# Designing a minibinder against a Bacteroidales demethylase

The surface covered by the binder, on a demethylase from Bacteroidales, combined a loop bearing an exposed tryptophan, a hydrophobic patch beside a short strand, and a stretch rich in tyrosines and acidic residues. All structures and binding outcomes here came from computational prediction, and none was tested in an assay.

Target sequence: MAKQISRGKFLLIECTAGELMNAVGSDICICDWCGNPFLPSDKGVYIAVLNHWYCWNCFLEWYAGAEWYPEDVDYERKNFEFYAPRFGIKCQ

Starting binder sequence: GKEEEKLISELKKIVQSSGLSEVKKAIIRKAIQKYKPKIISIVSGGSKDEVVELLKKEIKKQPLSAADVEKLESSAEHIILKFMKKLRALLSQ

A model of the two together, with the target as the first chain:
């Protein structure tokens, strides 16, 4: 079940690859960090600021060095507002 | 292989420390993934200039202002130059 999670100021949705595929209407799920394909049951994070899904370990690797930038805020908000309802998450 | 993944990992570290915003870093990372075989070919005598031009091509496709495109293209070139310097250091060991 997809859910919003908190890490710093980023807008993040924890979900399986299967949940991502359903939300975007695609039959293919590839981690945008490592480029490897994944099984529908594999967990990861849709990262709104990147408009990307990373598998869990790649998300942790990205987050360890990631910084929040004011210039990214409008893009992040746009992406989150578009996809959150598709994951069944209410925008507040 | 293992050596190829190490090279891509080093390139990702260079992108991480580039000072670009997360949106802009993601654009570069996606381009790197698309042209991974060309980037890896640099080790065996492939053209870094061709790689830079391929990255610039992907950046031009993005819905960015002309100023952001120019800045990101310059950053991509700098990233590849740092990668080349790192490669020389790795190969000398």
């Amino acid at each position: 079940m997809a859910k919003q999670i908190s890490r710093g100021k980023f807008l993040l949705i924890e979900c399986t690859a299967g949940e991502l595929m359903n939300a975007v209407g695609s039959d293919i799920c590839i981690c945008d960090w490592c480029g490897n394909p994944f099984l529908p049951s594999d967990k990861g994070v849709y990262i709104a600021v990147l408009n990307h899904w990373y598998c869990w370990n790649c998300f942790l690797e990205w987050y360890a060095g990631a910084e929040w930038y004011p210039e990214d805020v409008d893009y992040e908000r746009k992406n989150f507002e578009f996809y959150a309802p598709r994951f069944g998450i209410k925008c507040q | 292989g293992k050596e190829e993944e190490k090279l891509i990992s080093e390139l990702k570290k260079i992108v991480q420390s580039s000072g670009l915003s997360e949106v802009k870093k993601a654009i570069i990372r996606k381009a790197i993934q698309k042209y991974k075989p060309k980037i890896i070919s640099i080790v065996s005598g492939g053209s870094k200039d061709e790689v830079v031009e391929l990255l610039k091509k992907e950046i031009k496709k993005q819905p960015l202002s002309a100023a952001d495109v120019e800045k990101l293209e310059s950053s991509a070139e700098h990233i590849i130059l740092k990668f080349m310097k790192k490669l020389r250091a790795l190969l000398s060991q």

The 93-residue minibinder met this surface mainly through helix 1, helix 2 and the loop joining them. Each variant was made from, and compared with, the baseline, meaning the best design up to that point.

## Helix 2 and the loop leading into it

The first variant combined Q16H, V23F, A26N and K30N, and it underperformed badly in silico. No reliable binding pose emerged. In the baseline, binder Gln16 hydrogen-bonded to the backbone of target Gly65, Val23 rested against target Asp72 and Tyr75, Ala26 touched target Leu50, and Lys30 formed a salt bridge with target Asp32. With all these sites altered together, no single mutation could be blamed.

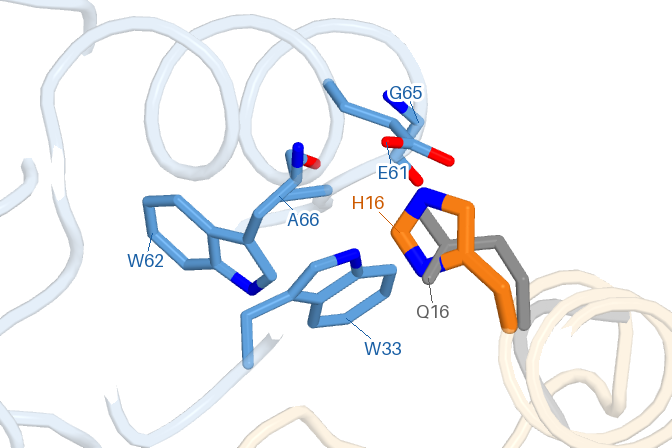
Q16H near target Trp33, Trp62 and Gly65, with the old side chain in gray, the new one in orange and target residues in blue. Each close-up shows one of several predicted models, with close polar atoms joined by dashes; the text follows the consensus of the predictions, so the two can differ.

S21L with A26L was predicted to diminish binding sharply, and the binder's placement became uncertain. Binder Ser21 had lain against target Tyr69 and Glu71 and hydrogen-bonded to Asp72. Leucine has no hydroxyl to offer, and a second leucine at position 26 may have crowded target Leu50.

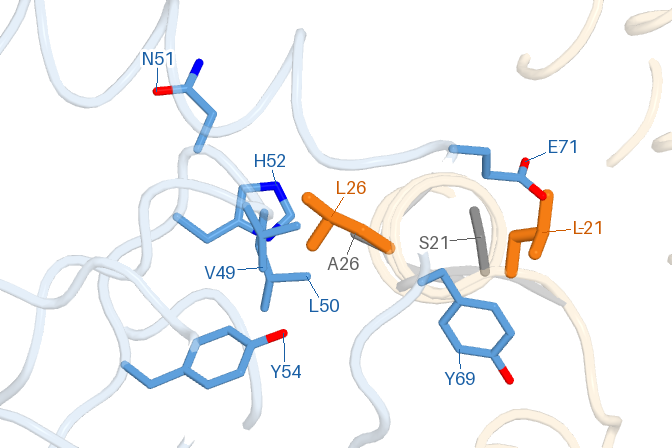
S21L and A26L overlaid on the baseline pose, near target Leu50, His52, Tyr69 and Glu71.

With S21G alone, the modelled interaction got much weaker, again without a dependable pose. This isolated the binder's serine. Glycine removes the hydroxyl and loosens the backbone, so the loop probably needed the bond to target Asp72, the serine's shape, or both.

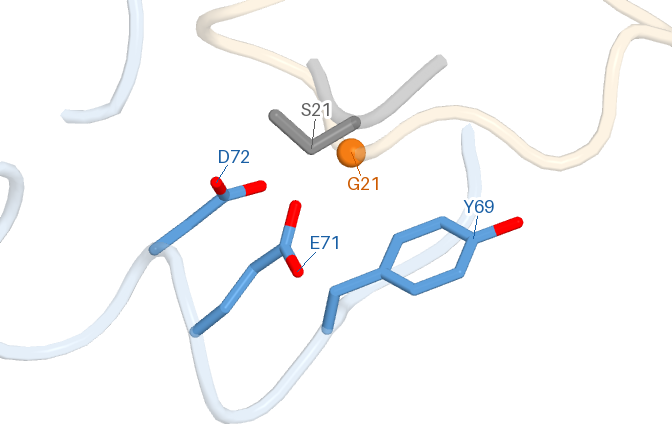
S21G beside target Tyr69, Glu71 and Asp72.

E22F underperformed by a wide margin in silico, and the complex could not be modelled with confidence. Binder Glu22, at the start of helix 2, had nestled among target Val49, Trp62, Ala66 and Tyr69, hydrogen-bonding to Trp62 and the Glu67 backbone. Despite these largely hydrophobic surroundings, a rigid ring with no polar tip apparently did not suit the pocket.

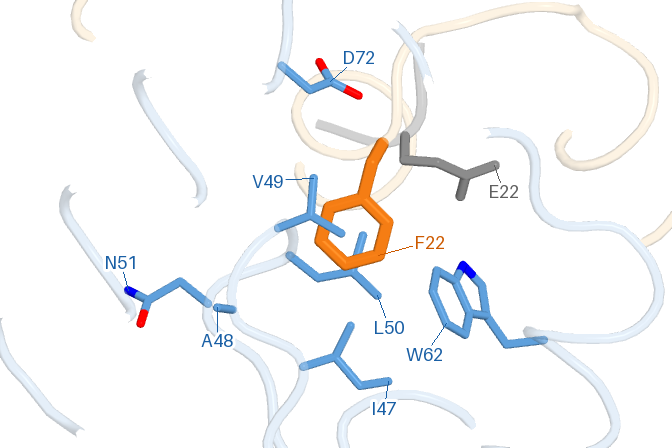
E22F overlaid on the baseline pose, among target Val49, Leu50, Trp62 and Asp72.

V23A was predicted to boost binding and became the baseline. Binder Ala23 kept the backbone hydrogen bond to target Asp72 and the contact with Tyr75, although it no longer pressed against Asp72. Alanine favors a helix more than the branched valine does, and it may also have let the helix tip seat more comfortably.

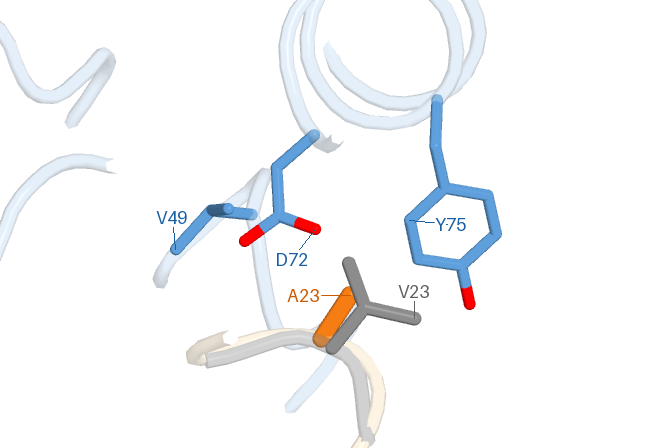
V23A next to target Val49, Asp72 and Tyr75.

Pairing E22Q with K71N made the modelled interaction weaker. Binder Gln22 preserved the glutamate's hydrogen bonds but lost its nonpolar contacts with target Phe10, Trp62 and Ala66. Binder position 71 made no lasting contact in either form. Elsewhere, binder Arg29 replaced Lys30 as the partner of target Asp32, and the bonds from binder Lys12 to target Trp33 and from binder Leu20 to target Tyr69 disappeared. These scattered shifts pointed to no single cause.

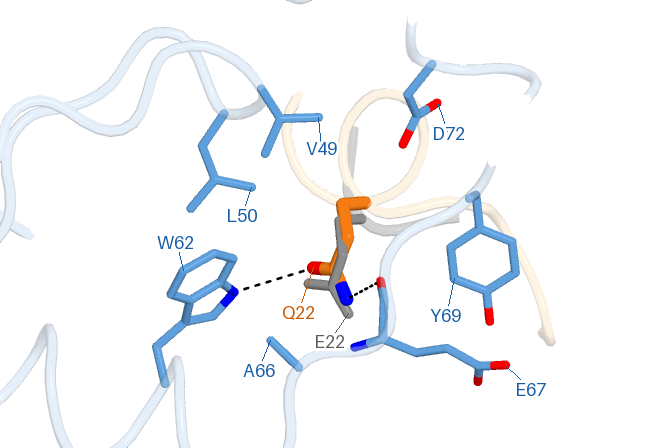
E22Q among target Val49, Trp62, Glu67, Tyr69 and Asp72.

A variant carrying S21N and Q33D underperformed heavily in silico and yielded no trustworthy pose. Asparagine is polar but bulkier than serine, and may not have reproduced its bond to target Asp72. Binder Gln33 had hydrogen-bonded to the backbone of target Trp33, whereas aspartate would bring a negative charge near target Asp32.

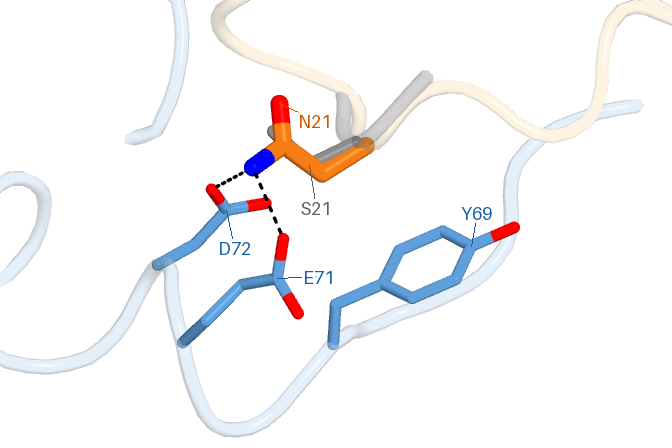
S21N with target Tyr69, Glu71 and Asp72.

K12L, E22L, A23Y and K24G together were predicted to diminish binding greatly, leaving the docking unresolved. They removed the side chains linking binder Lys12 to the target's Trp33 backbone, Glu22 to its pocket, and Lys24 to target Glu71 through a salt bridge. They also put a large ring where alanine had sufficed. Any of these could have contributed.

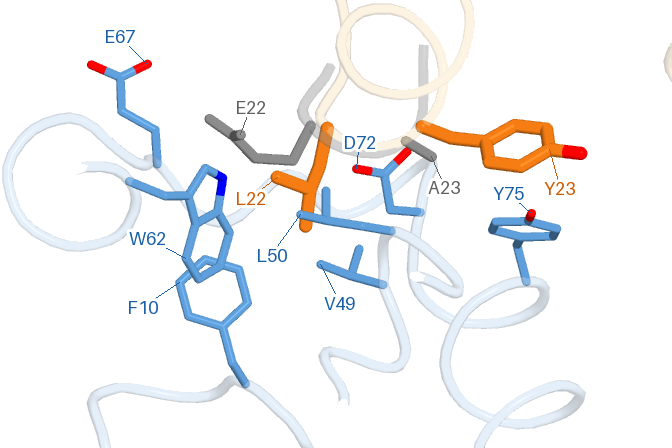
E22L and A23Y overlaid on the baseline pose, near target Val49, Trp62, Asp72 and Tyr75.

The single mutation S21D made the modelled interaction far weaker, with no convincing pose. It placed a carboxylate beside target Glu71 and Asp72, where repulsion was likely. Like the other replacements for binder Ser21, it also gave up the small hydroxyl group that seemed to fit this spot.

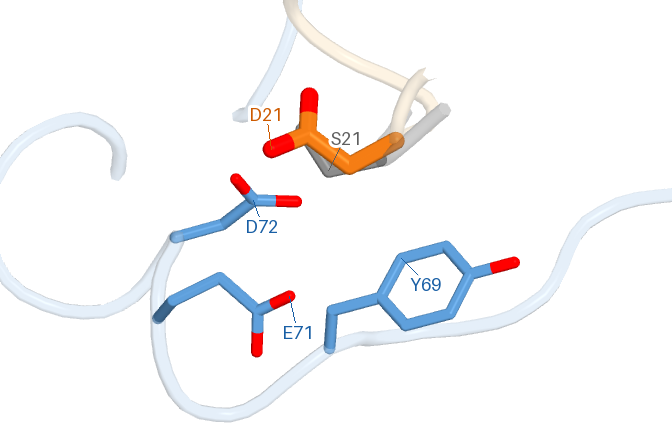
S21D alongside target Tyr69, Glu71 and Asp72.

## The middle of helix 2 and its neighboring contacts

E22M with A26G underperformed in silico. Binder Met22 filled the pocket, touching target Val49, Leu50, Trp62, Ala66 and Glu67, but lost the hydrogen bonds to Trp62 and Glu67. Binder Gly26 only grazed target Leu50 and His52, and binder Leu20 lost its bond to target Tyr69. Hydrophobic contact seemed a poor substitute for polar anchoring, although the two mutations were not separated.

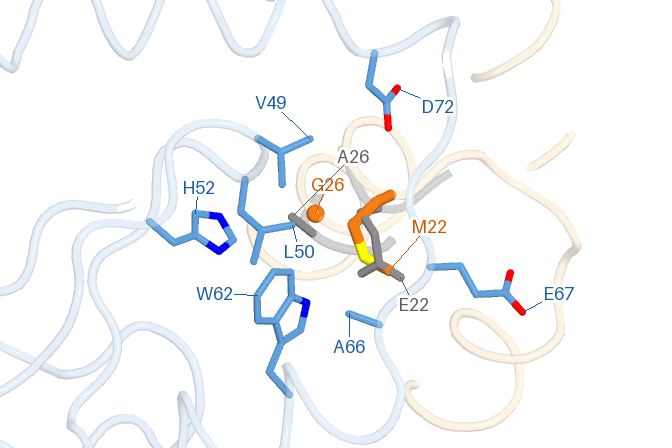
E22M and A26G near target Val49, Leu50, His52, Trp62 and Glu67.

A26G with R29L outperformed the baseline in silico, and both mutations were carried forward. Binder Gly26 traded the contact with target Leu50 for a backbone hydrogen bond to His52, while Leu29 took over the arginine's place against target Trp33. The Leu20 bond was lost here too, but binder Gln16 now reached target Trp33, Ala23 met Asp72 and Ile27 met Tyr75. Glycine may have let the helix approach more closely, and leucine suits an aromatic face, but the credit belonged to the pair.

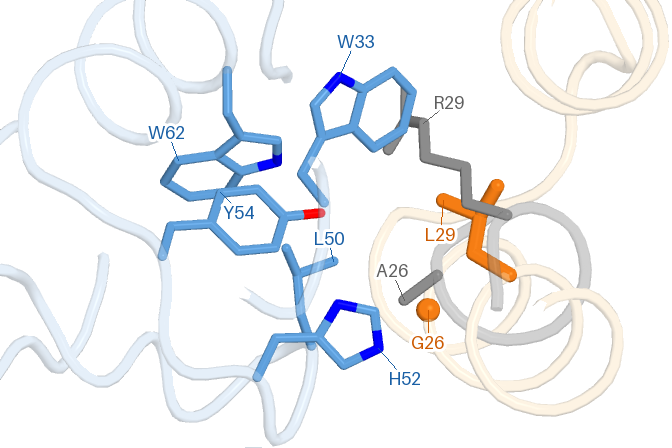
R29L and A26G beside target Trp33, Leu50 and His52.

The combination of Q16E, S21R, E22D and A23L was predicted to diminish binding severely, and no pose was credible. It replaced binder Ser21 and enlarged Ala23, both next to target Asp72, while shortening the pocket residue and adding a charge near target Trp33. Arginine might have seemed a match for the acidic patch, but it did not rescue this combination.

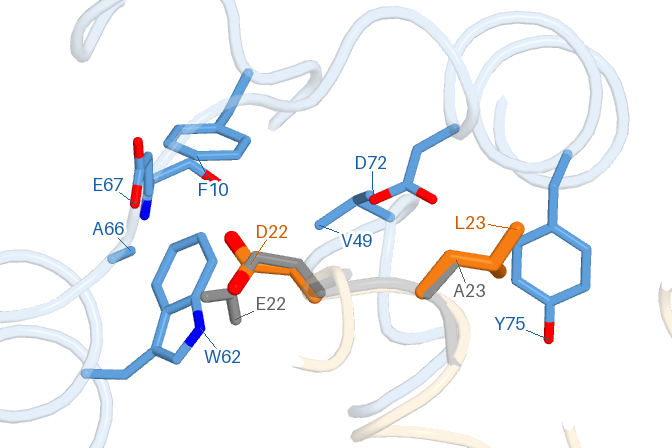
E22D and A23L overlaid on the baseline pose, near target Val49, Trp62, Asp72 and Tyr75.

E22N with Q33N left the modelled interaction about the same and was not kept. Binder Asn22 lost target Trp62 and Ala66 but retained Val49, Tyr69 and the hydrogen bonds to Glu67 and Asp72. Binder Asn33 bonded to the backbone of target Asp32, a residue the glutamine had only brushed. Gain and loss may have cancelled, and a negative charge at position 22 was evidently dispensable in this setting.

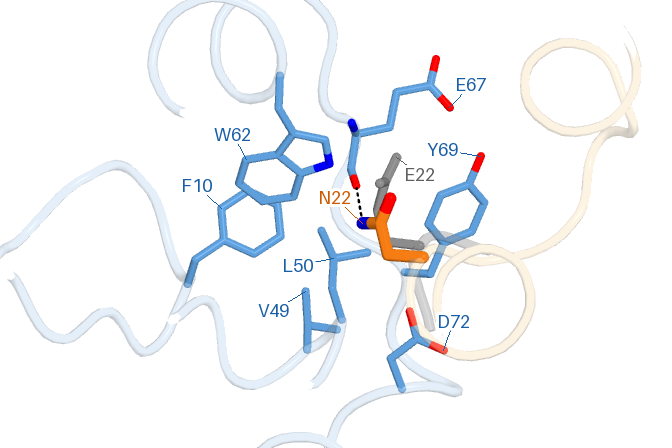
E22N among target Val49, Trp62, Glu67, Tyr69 and Asp72.

With K24V and K30N, the design underperformed in silico. Binder Val24 could not keep the salt bridge to target Glu71. Binder Lys30 had by then been hydrogen-bonding to the backbone of target Asn51 and leaning on His52, whereas the shorter Asn30 hardly reached His52. Contacts from binder Ser21, Glu22 and Pro63 also fell away. The lysines' reach and charge probably helped, though their shares could not be separated.

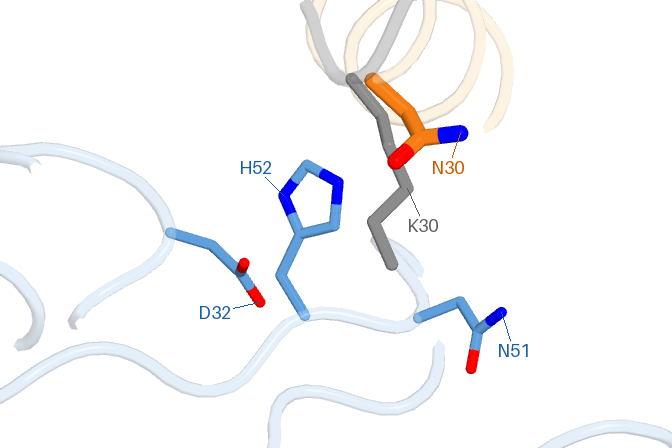
K30N near target Asp32, Asn51 and His52.

## The tryptophan loop and the faces of both helices

E5K, S9L, E22N and Q33N together were predicted to boost binding, and all entered the baseline. On helix 1, binder positions 5 and 9 had lacked stable contacts. Now Lys5 hydrogen-bonded to target Asn36 and Leu9 lay against target Trp33. Binder Lys12 also gained a bond to the target's Asp32 backbone, and Leu29 reached target His52. The asparagines behaved as before. Since they had been neutral as a pair, the gain probably came from one or both helix 1 mutations.

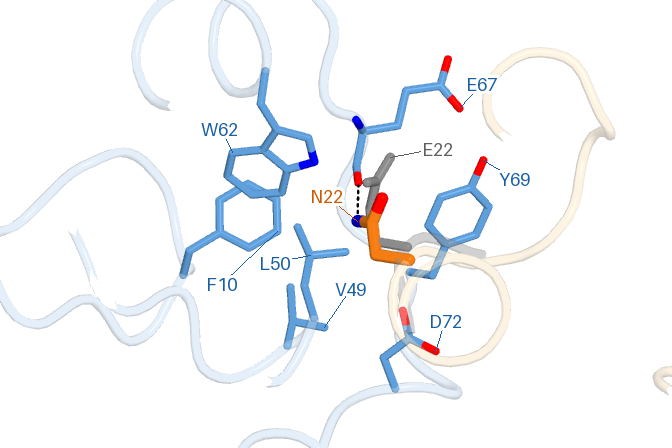
E22N with target Phe10, Val49, Glu67, Tyr69 and Asp72.

A23D with L29W made the modelled interaction much weaker, and the binder had no well-defined placement. Aspartate at position 23 would face target Asp72, inviting repulsion. Tryptophan may have been too large for the space that binder Leu29 occupied against target Trp33 and His52.

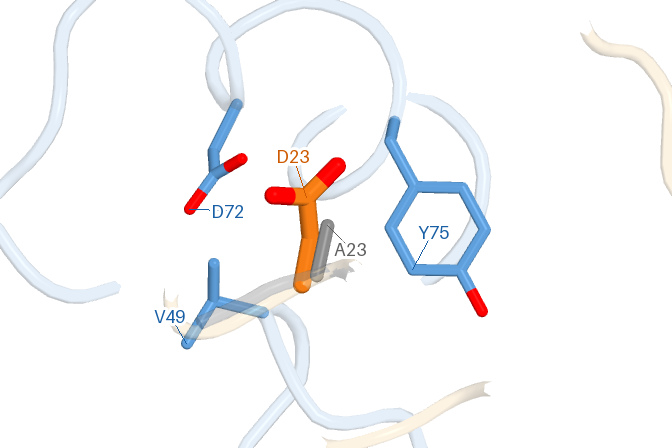
A23D overlaid on the baseline pose, next to target Val49, Asp72 and Tyr75.

G26A with P63A underperformed greatly in silico, although a pose was still obtained. Binder Ala26 touched target Leu50 and His52 but lost glycine's backbone bond to His52. Binder position 63 gave up only a marginal contact with target Lys78. New hydrogen bonds formed to target Trp62, Asp72 and Cys34, while those from binder Lys5 to target Asn36 and from Lys12 to target Asp32 vanished. The added methyl may have shifted the helices, or removing proline may have altered its loop. The contacts did not fully explain so large a drop.

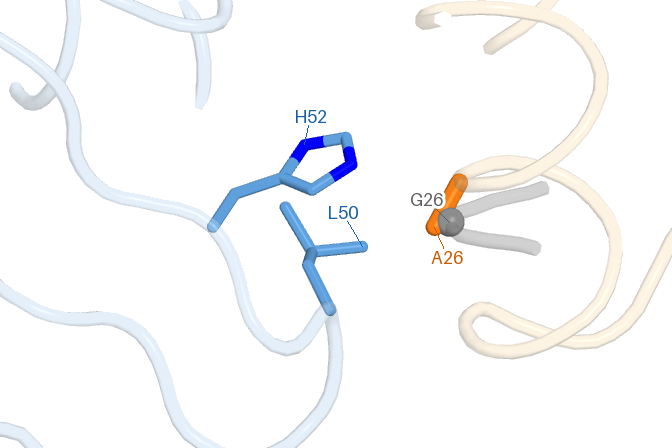
G26A against target Leu50 and His52.

## The assembled interface

The best design carried E5K, S9L, E22N, V23A, A26G, R29L and Q33N. It far outperformed the starting binder in silico, and its interface was predicted with confidence.

Final binder sequence: GKEEKKLILELKKIVQSSGLSNAKKGIILKAINKYKPKIISIVSGGSKDEVVELLKKEIKKQPLSAADVEKLESSAEHIILKFMKKLRALLSQ

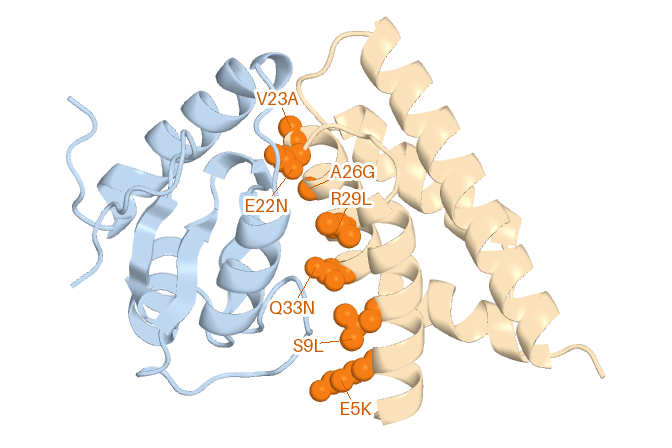
The whole final complex, with the target in pale blue, the binder in pale orange and side chains that differ from the start as orange spheres.

## What the target wants from a binder

At the target's acidic edge, the predictions favored serine at binder position 21 and a small alanine at 23, both beside target Asp72, with Lys24 paired to target Glu71. At position 22 they favored glutamate or asparagine, able to bond to the target's Glu67 backbone while touching Val49 and Tyr69. Polarity alone was no guarantee, since the glutamine variant did worse.

Further along, the favored combination had binder Gly26 close to target His52, Ile27 against target Tyr75, and a long Lys30 reaching target Asn51. Binder Leu9, Lys12, Gln16 and Leu29 surrounded target Trp33, while binder Lys5 and Asn33 added hydrogen bonds to the same loop. Several of these preferences rested on combined mutations.

The clearest things to avoid, by prediction, were replacing binder Ser21, especially with glycine or aspartate, and putting phenylalanine at 22. Combined mutations also argued against other hydrophobic residues at 22, bulk or negative charge at 23, enlarging 26 or 29, and giving up the lysines at 24 and 30.